Nanobody variants against Immunity protein 53

The target was Immunity protein 53 of a polymorphic toxin system, from the Chryseobacterium group.

Target sequence: MKLDIDIQNVIEFIIYSLPEDSILKCNLENISPGKWHSKAYYQFVDSTHANTPGSKWIFKENIILEHPKLGTLVLDILEKDQLGGIEFYELL

Starting nanobody, numbered sequentially along the chain: DVQLVESGGGLVQPGGSLRLSCAASGRTFSDYTIGWFRQAPGKEREFIGAISYGGGRPYYALSEYGRFTISRDNSKNTLYLQMNSLRPEDTAVYYCAATELRNSLFEQLYDYWGQGTLVTVSS

In silico complex, binder last:
């Protein structure tokens, strides 16, 4: 059974949690819908040929947030401060 | 669970090269993001780089300067770390580690660890 997680609500939480002048925050405000890759991973950006020059998926860093109901969120941040995906650590 | 065993450590002169191996057993490599960490004496364990279970090329710590290259051979369930232009400050115990997360830089998010292999870089 698929968990009933409201991704738009999670995105709003992430935006609230970021500094006012964050580039990631700006990028999230118009982010296109993604899809579930697994029960615990929601992916926004195509990861074909990850970390190859020219790929949309060039991994930069993680951001870890604590969501009051969902627990630990591990964000995959790509170059140009794009959100690649959200790992819901408690659902692993 | 996955079990990890590192090998290939030893004594090497400055400027030398070594290739470390991490052999995995139990569940297949393709289910995990697998990477390398190291811990120099008296220091915290630090991330070197990893290859995501999603495939693609490795990702490396921002402090890495291109002397180290990670590769994996899924047919042998083995991860490699090629280290070139070694310096005395590269002396450390090198660890292989695995996580179910797509990507992680943080050691506390890696659940499976090898015992480590010692690399000593000295004249």
């Amino acid at each position: 059974m698929k968990l009933d997680i409201d991704i738009q609500n999670v995105i709003e939480f992430i935006i609230y949690s970021l500094p006012e002048d964050s580039i990631l925050k700006c990028n999230l405000e118009n982010i296109s819908p993604g899809k579930w890759h697994s029960k615990a991973y929601y992916q926004f950006v195509d990861s074909t040929h990850a970390n190859t020059p020219g790929s949309k998926w060039i991994f930069k860093e993680n951001i870890i947030l604590e969501h009051p109901k969902l627990g630990t969120l591990v964000l995959d941040i790509l170059e140009k401060d794009q959100l690649g995906g959200i790992e819901f650590y408690e659902l692993l | 669970d996955v079990q990890l065993v590192e090998s290939g450590g030893g004594l090497v002169q400055p400027g030398g090269s070594l290739r470390l191996s991490c052999a995995a057993s139990g569940r297949t490599f393709s289910d995990y993001t697998i990477g390398w960490f190291r811990q120099a004496p008296g220091k915290e364990r630090e991330f070197i780089g990893a290859i995501s279970y999603g495939g693609g090329r490795p990702y490396y710590a921002l402090s890495e300067y291109g002397r180290f290259t990670i590769s994996r051979d899924n047919s042998k369930n083995t991860l490699y770390l090629q280290m070139n232009s070694l310096r005395p400050e590269d002396t450390a115990v090198y660890y292989c580690a695995a996580t179910e997360l797509r990507n992680s830089l943080f050691e506390q998010l890696y659940d499976y660890w090898g015992q480590g292999t010692l690399v000593t870089v000295s004249s």

All structures and changes in binding described here were predicted by computation, and none was measured.

1. Under the swap of proline 58 to serine, in the binder's CDR2, interaction with the target was predicted to be strongly disfavoured. Pro58 had only grazed the target's Asn51, and the variant could not be placed reliably on the target. So slight a contact did not explain the loss, although the rigid proline ring may have helped shape the loop. The starting design remained the parent.

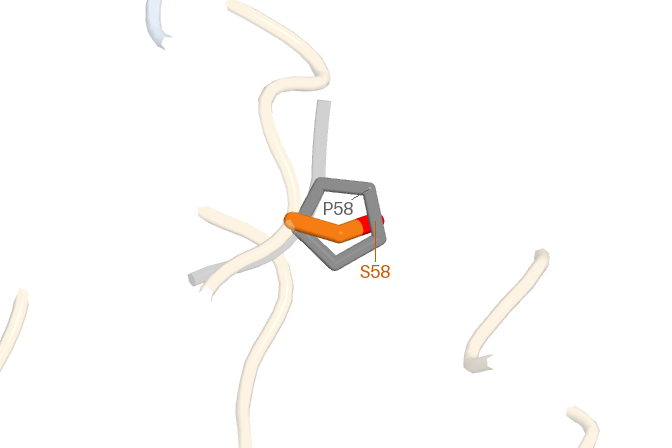
Proline 58 to serine, overlaid on the parent's pose, with the old side chain gray, the new one orange and no target residue (blue in other close-ups) near enough to draw. Dashes in these pictures mark polar contacts in a single prediction; the text counts only contacts that most of the models share.

2. Tyrosine 59 to valine, also in CDR2, was a predicted regression from the parent. Tyr59 had rested against the target's Phe59, and with valine no dependable binding arrangement emerged. A short, branched side chain probably could not reach the phenyl ring as the tyrosine had. Tyr59 was kept.

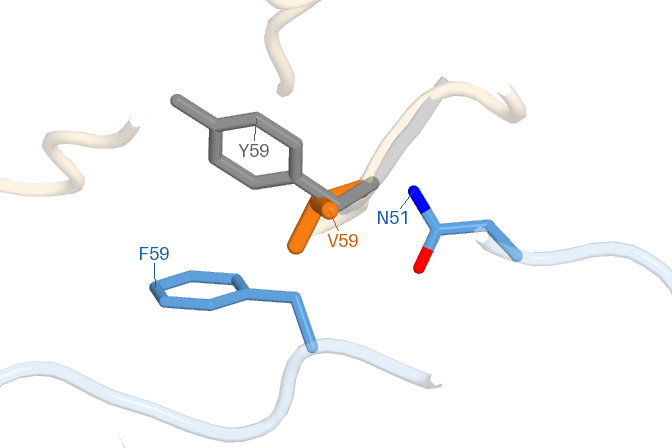
Tyrosine 59 to valine, overlaid on the parent's pose, with target Asn51 and Phe59.

3. Relative to the parent, leucine 109 to tyrosine in CDR3 did not appreciably alter the predicted association. Leu109 had lain against the target's Val74 and Tyr89. The tyrosine kept Tyr89 and exchanged Val74 for Ile64, while the binder's Leu101 picked up Val74. This hydrophobic patch seemed about equally well covered either way, and the swap was not carried forward.

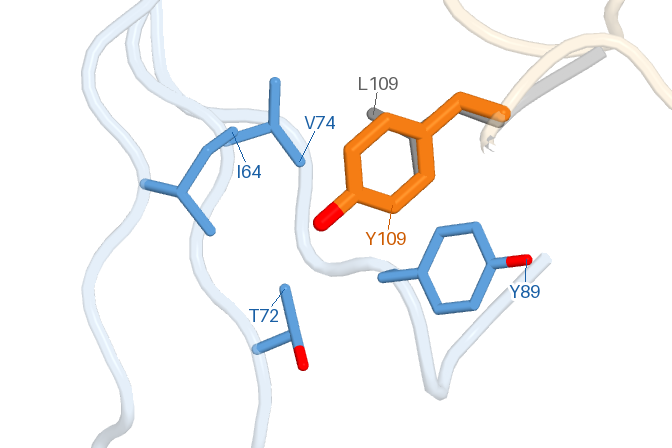
Leucine 109 to tyrosine, with target Ile64, Thr72, Val74 and Tyr89.

4. With asparagine 103 to tyrosine and glutamine 108 to tyrosine, both in CDR3, binding was predicted to be heavily disfavoured. Asn103 had packed against the target's Phe59 and Asp76, hydrogen-bonded to Asp76 and made a backbone hydrogen bond to Asn62. Gln108 had held no steady contact. The variant gave no convincing complex and was dropped. Crowding at position 103 was the likelier cause, but neither swap was tested alone.

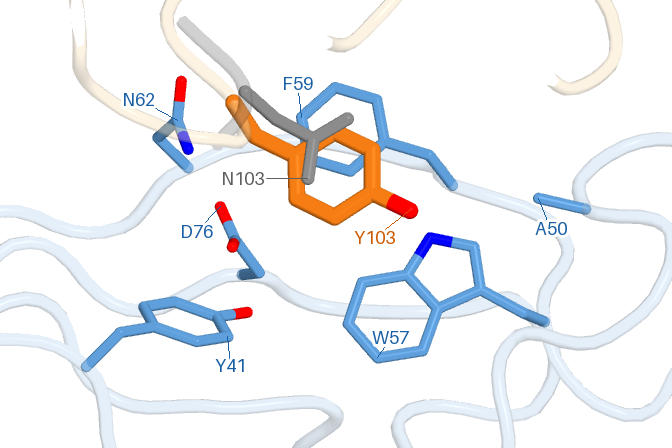
Asparagine 103 to tyrosine, overlaid on the parent's pose, with target residues including Phe59, Asn62 and Asp76.

5. Proline 58 to lysine in CDR2, together with leucine 105 to lysine in CDR3, was computed to be a large regression. Pro58 had brushed the target's Asn51, while Leu105 had leaned on Phe59 and Glu61 and made a backbone hydrogen bond to Asn62. The variant's placement was uncertain. A charge beside Phe59, a looser CDR2 or both could have been responsible, and the parent stood.

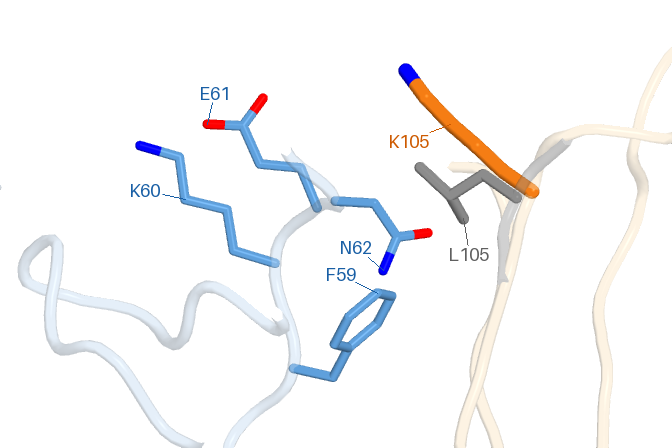
Leucine 105 to lysine, overlaid on the parent's pose, with target Phe59, Lys60, Glu61 and Asn62.

6. Compared with the parent, leucine 105 to phenylalanine weakened the modelled association. The leucine had fitted against the target's Phe59 and Glu61, but no trustworthy contacts could be assigned to its replacement. Both side chains are hydrophobic, which suggested that the size or rigidity of the ring was the difficulty. The swap was set aside.

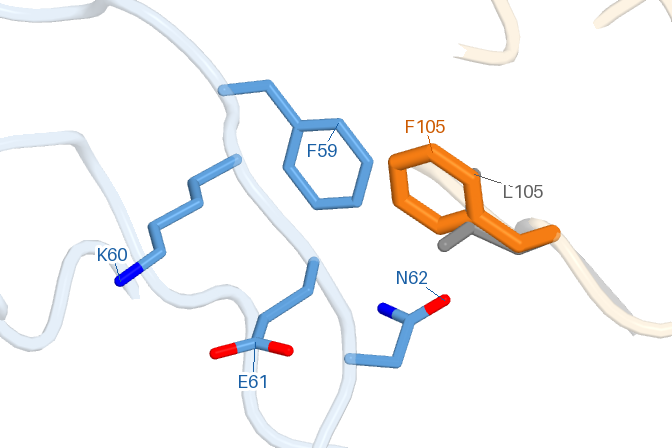
Leucine 105 to phenylalanine, overlaid on the parent's pose, with target Phe59, Lys60, Glu61 and Asn62.

7. Under the paired swaps of proline 58 to alanine and leucine 101 to isoleucine, interaction was predicted to be disfavoured. Leu101, in CDR3, had nestled against the target's Glu87, Tyr89 and Leu92, whereas Pro58 had hardly reached Asn51. The variant found no well-defined position and was not kept. Isoleucine branches closer to the backbone and may have fitted less well, but its effect could not be separated from the loss of the proline.

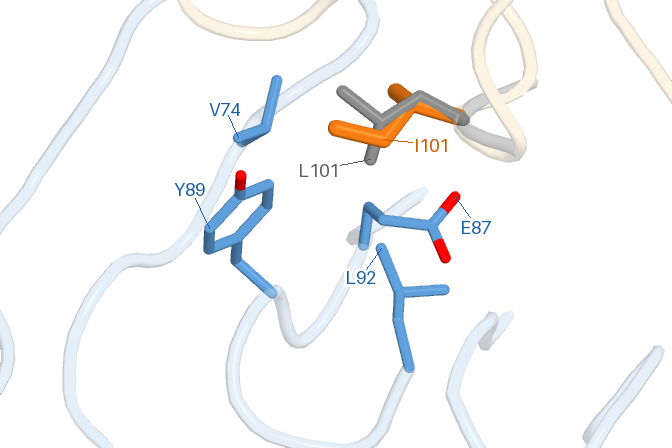
Leucine 101 to isoleucine, overlaid on the parent's pose, with target Val74, Glu87, Tyr89 and Leu92.

8. Leucine 101 to arginine with phenylalanine 106 to serine, both in CDR3, was a steep predicted regression. Leu101 had covered the target's Glu87, Tyr89 and Leu92, and Phe106 had covered Asn62 and Ile64. No reliable interface was obtained afterwards. Turning both side chains polar probably sacrificed more packing than any pairing of arginine with Glu87 could repay. The parent was unchanged.

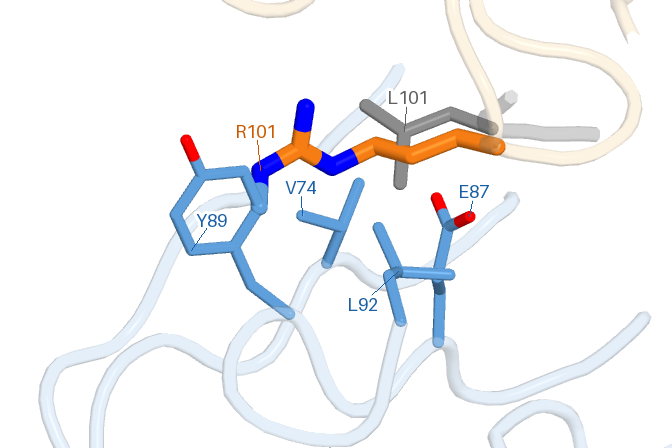
Leucine 101 to arginine, with target Val74, Glu87, Tyr89 and Leu92.

9. Relative to the parent, asparagine 103 to arginine greatly weakened the predicted association. The asparagine had sat among the target's Phe59, Asn62 and Asp76, and the variant could not be positioned with confidence. Although arginine can pair with an aspartate, it was probably too large for this site, a reading consistent with the earlier variant carrying tyrosine here. Asn103 stayed.

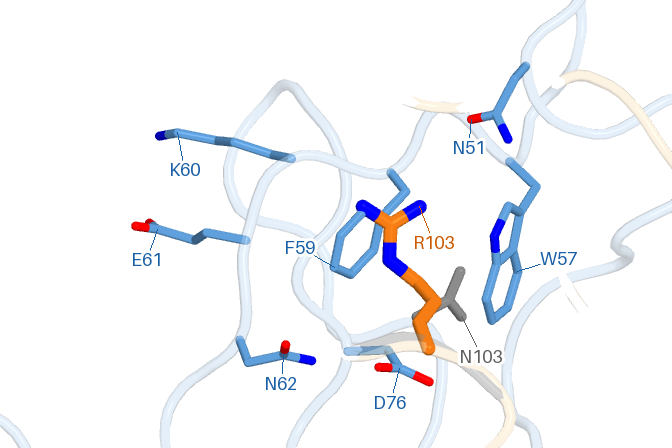
Asparagine 103 to arginine, overlaid on the parent's pose, with target residues including Trp57, Phe59, Asn62 and Asp76.

10. With leucine 105 to tyrosine, interaction with the target was expected to be disfavoured. The leucine's packing against the target's Phe59 and Glu61 gave way to an interface too uncertain to interpret. The result echoed phenylalanine and suggested that adding a hydroxyl did not offset the bulk of a ring. The parent was retained.

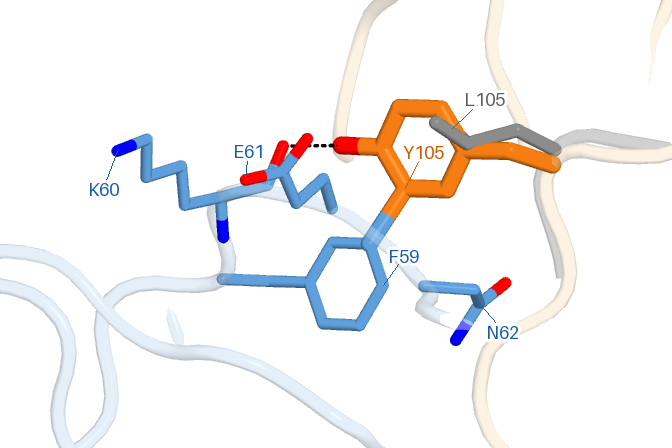
Leucine 105 to tyrosine, with target Phe59, Lys60, Glu61 and Asn62.

11. Phenylalanine 106 to leucine was a predicted improvement on the parent. Leu106 met the same target residues as the phenylalanine, Asn62 and Ile64, and the binder's nearby Ser104 gained a hydrogen bond to Asn62. The smaller side chain may have let the loop settle more comfortably while preserving hydrophobic contact with Ile64. This variant became the parent.

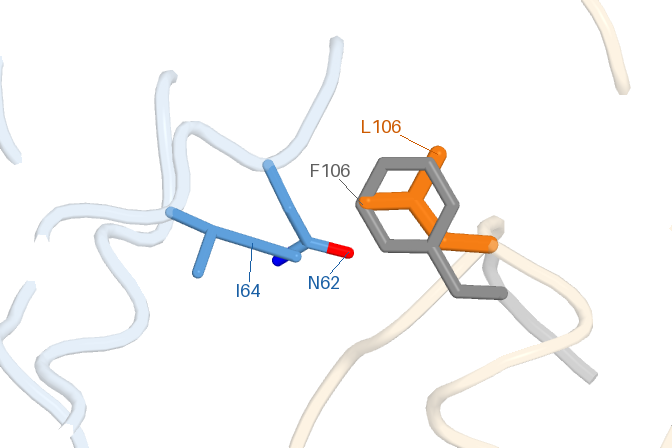
Phenylalanine 106 to leucine, with target Asn62 and Ile64.

12. Against the new parent, glutamate 100 to arginine and serine 104 to alanine, both in CDR3, greatly strengthened the modelled association. Glu100 had only skimmed the target's Leu92, whereas Arg100 packed against it. Ala104 lost the serine's hydrogen bond to Asn62 and touched Phe59 and Asn62 lightly, while the binder's Leu109 gained contact with Asn62. Reversing a negative charge may have suited this acidic target, and alanine may have steadied the loop, but neither swap could be credited alone. Both were carried forward.

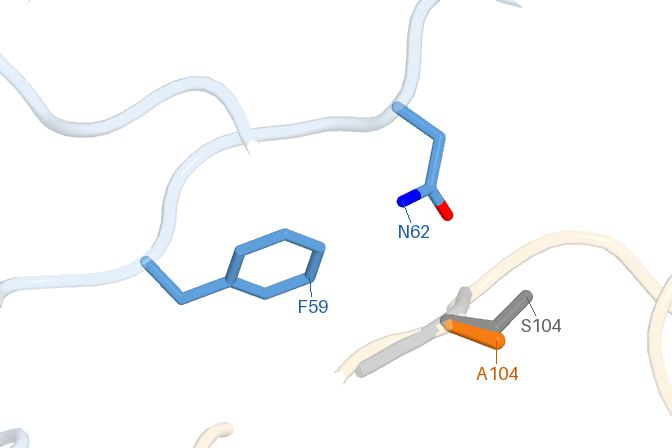
Serine 104 to alanine, with target Phe59 and Asn62.

13. Under the swap of leucine 105 to tryptophan, binding was predicted to be disfavoured. Trp105 kept the contacts with the target's Phe59 and Glu61 and the backbone hydrogen bond to Asn62, and it also reached Lys60. The contacts alone therefore did not explain the decline. As with the other aromatic residues here, bulk may have strained the fit of the loop. The swap was not adopted.

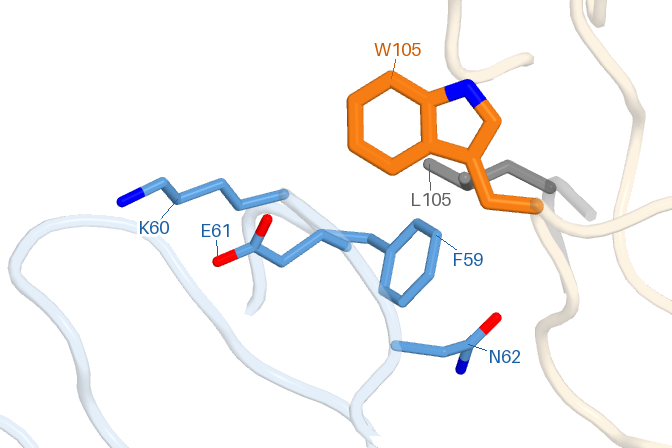
Leucine 105 to tryptophan, with target Phe59, Lys60, Glu61 and Asn62.

14. Arginine 57 to leucine in CDR2, with glutamine 108 to methionine in CDR3, was a computed regression. In this parent, Arg57 lay against the target's Thr52 and Gln108 against Ile64, and each replacement kept the same partner. Losing a positive charge or adding exposed hydrophobic surface might have mattered, but the contacts singled out neither swap. The parent stood.

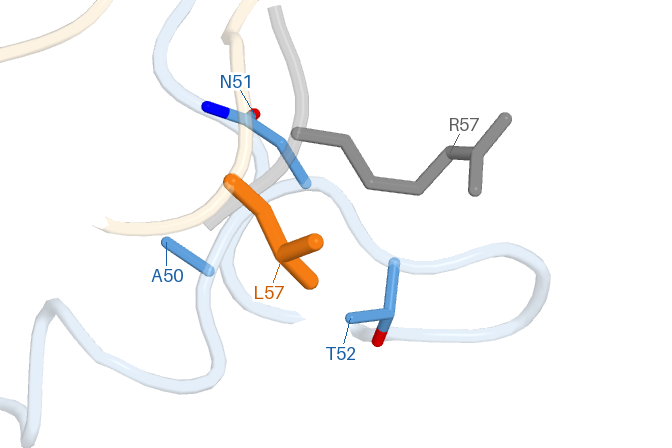
Arginine 57 to leucine, with target Ala50, Asn51 and Thr52.

15. Relative to the parent, proline 58 to asparagine left the predicted association about the same. Both residues made only glancing contact with the target's Asn51, and the binder's Arg57 gained packing against Ala50. Proline was thus not indispensable, at least in this parent. The contrast with serine could have reflected either the side chain or the intervening CDR3 swaps. Pro58 was kept.

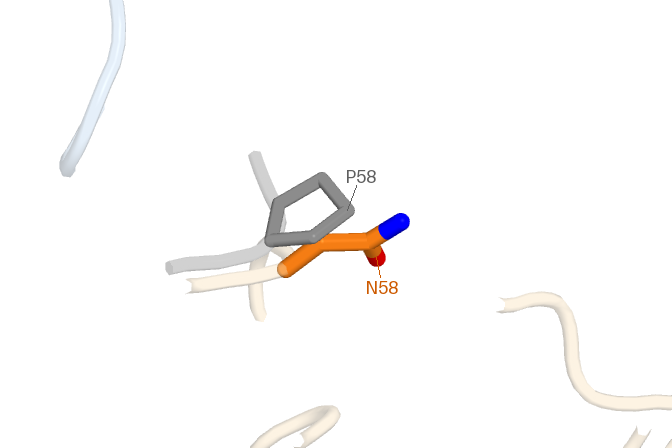
Proline 58 to asparagine, with no target residue near enough to draw.

16. With leucine 105 to alanine, interaction with the target was predicted to be favoured. Ala105 gave up contact with the target's Glu61 but still met Phe59 and kept the backbone hydrogen bond to Asn62. Taken with the larger residues tried here, this suggested that the position served mainly to bring the backbone close, with a methyl group supplying enough packing. This variant became the parent.

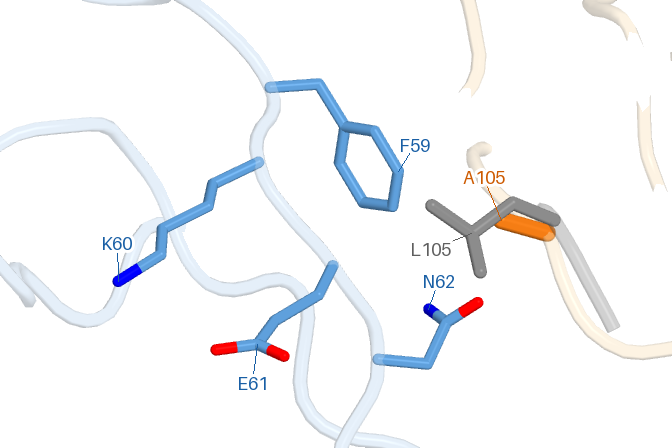
Leucine 105 to alanine, with target Phe59, Lys60, Glu61 and Asn62.

17. Aspartate 111 to alanine, near the end of CDR3, brought essentially no predicted change from the parent. Asp111 had hydrogen-bonded to the target's Tyr89, and Ala111 made no lasting contact. The bond apparently contributed little, perhaps because water could satisfy the same groups. The swap was not carried forward.

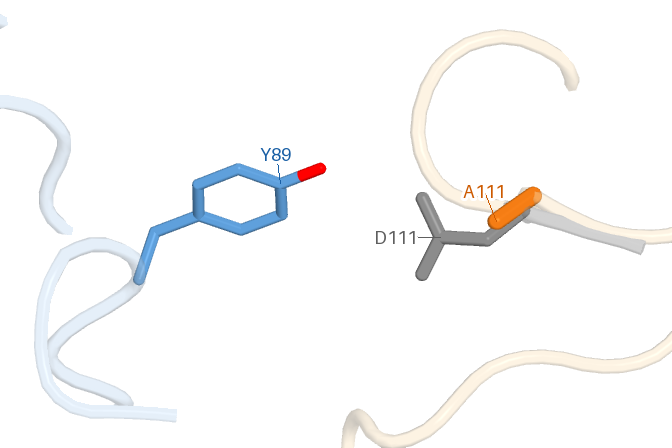
Aspartate 111 to alanine, with target Tyr89.

The best design was variant 16, predicted to bind far better than the start. It carried glutamate 100 to arginine, serine 104 to alanine, leucine 105 to alanine and phenylalanine 106 to leucine, and its interface was modelled with confidence.

Final sequence: DVQLVESGGGLVQPGGSLRLSCAASGRTFSDYTIGWFRQAPGKEREFIGAISYGGGRPYYALSEYGRFTISRDNSKNTLYLQMNSLRPEDTAVYYCAATRLRNAALEQLYDYWGQGTLVTVSS

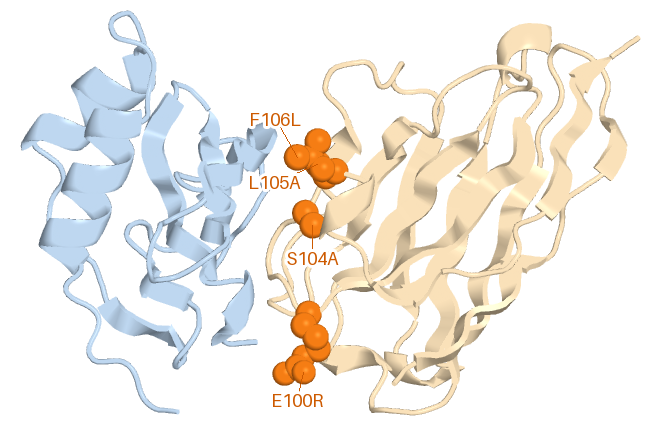
The whole final complex, with the target pale blue, the binder pale orange and the side chains that differ from the start as orange spheres.

The predictions favoured an interface carried mainly by CDR3. The binder's Leu101, Leu106 and Leu109 covered the hydrophobic surface formed by the target's Ile64, Val74, Tyr89 and Leu92. Leucine was preferred to phenylalanine at 106, while 109 also accepted tyrosine. On the polar side, the binder's Arg102, which was never varied, lay against Tyr41 and hydrogen-bonded to Gln43, Ser47 and Glu87. Its compact neighbour Asn103 fitted against Phe59 and Asp76, with backbone hydrogen bonds to Asn62 and Glu87. A small residue was favoured at 105, as was the combination of Arg100 and Ala104.

Outside CDR3, the binder's Tyr59 supplied an aromatic partner for the target's Phe59, Arg57 engaged the target loop from Ala50 to Thr52, and framework Leu62 rested on Lys60. The predictions argued against aromatic rings at binder position 105, arginine at 103, valine at 59 and serine at 58, and against making 101 and 106 polar together. Overall, they favoured moderately sized hydrophobic side chains over the target's nonpolar patch and compact ones where CDR3 approached the target's Phe59 and Asn62.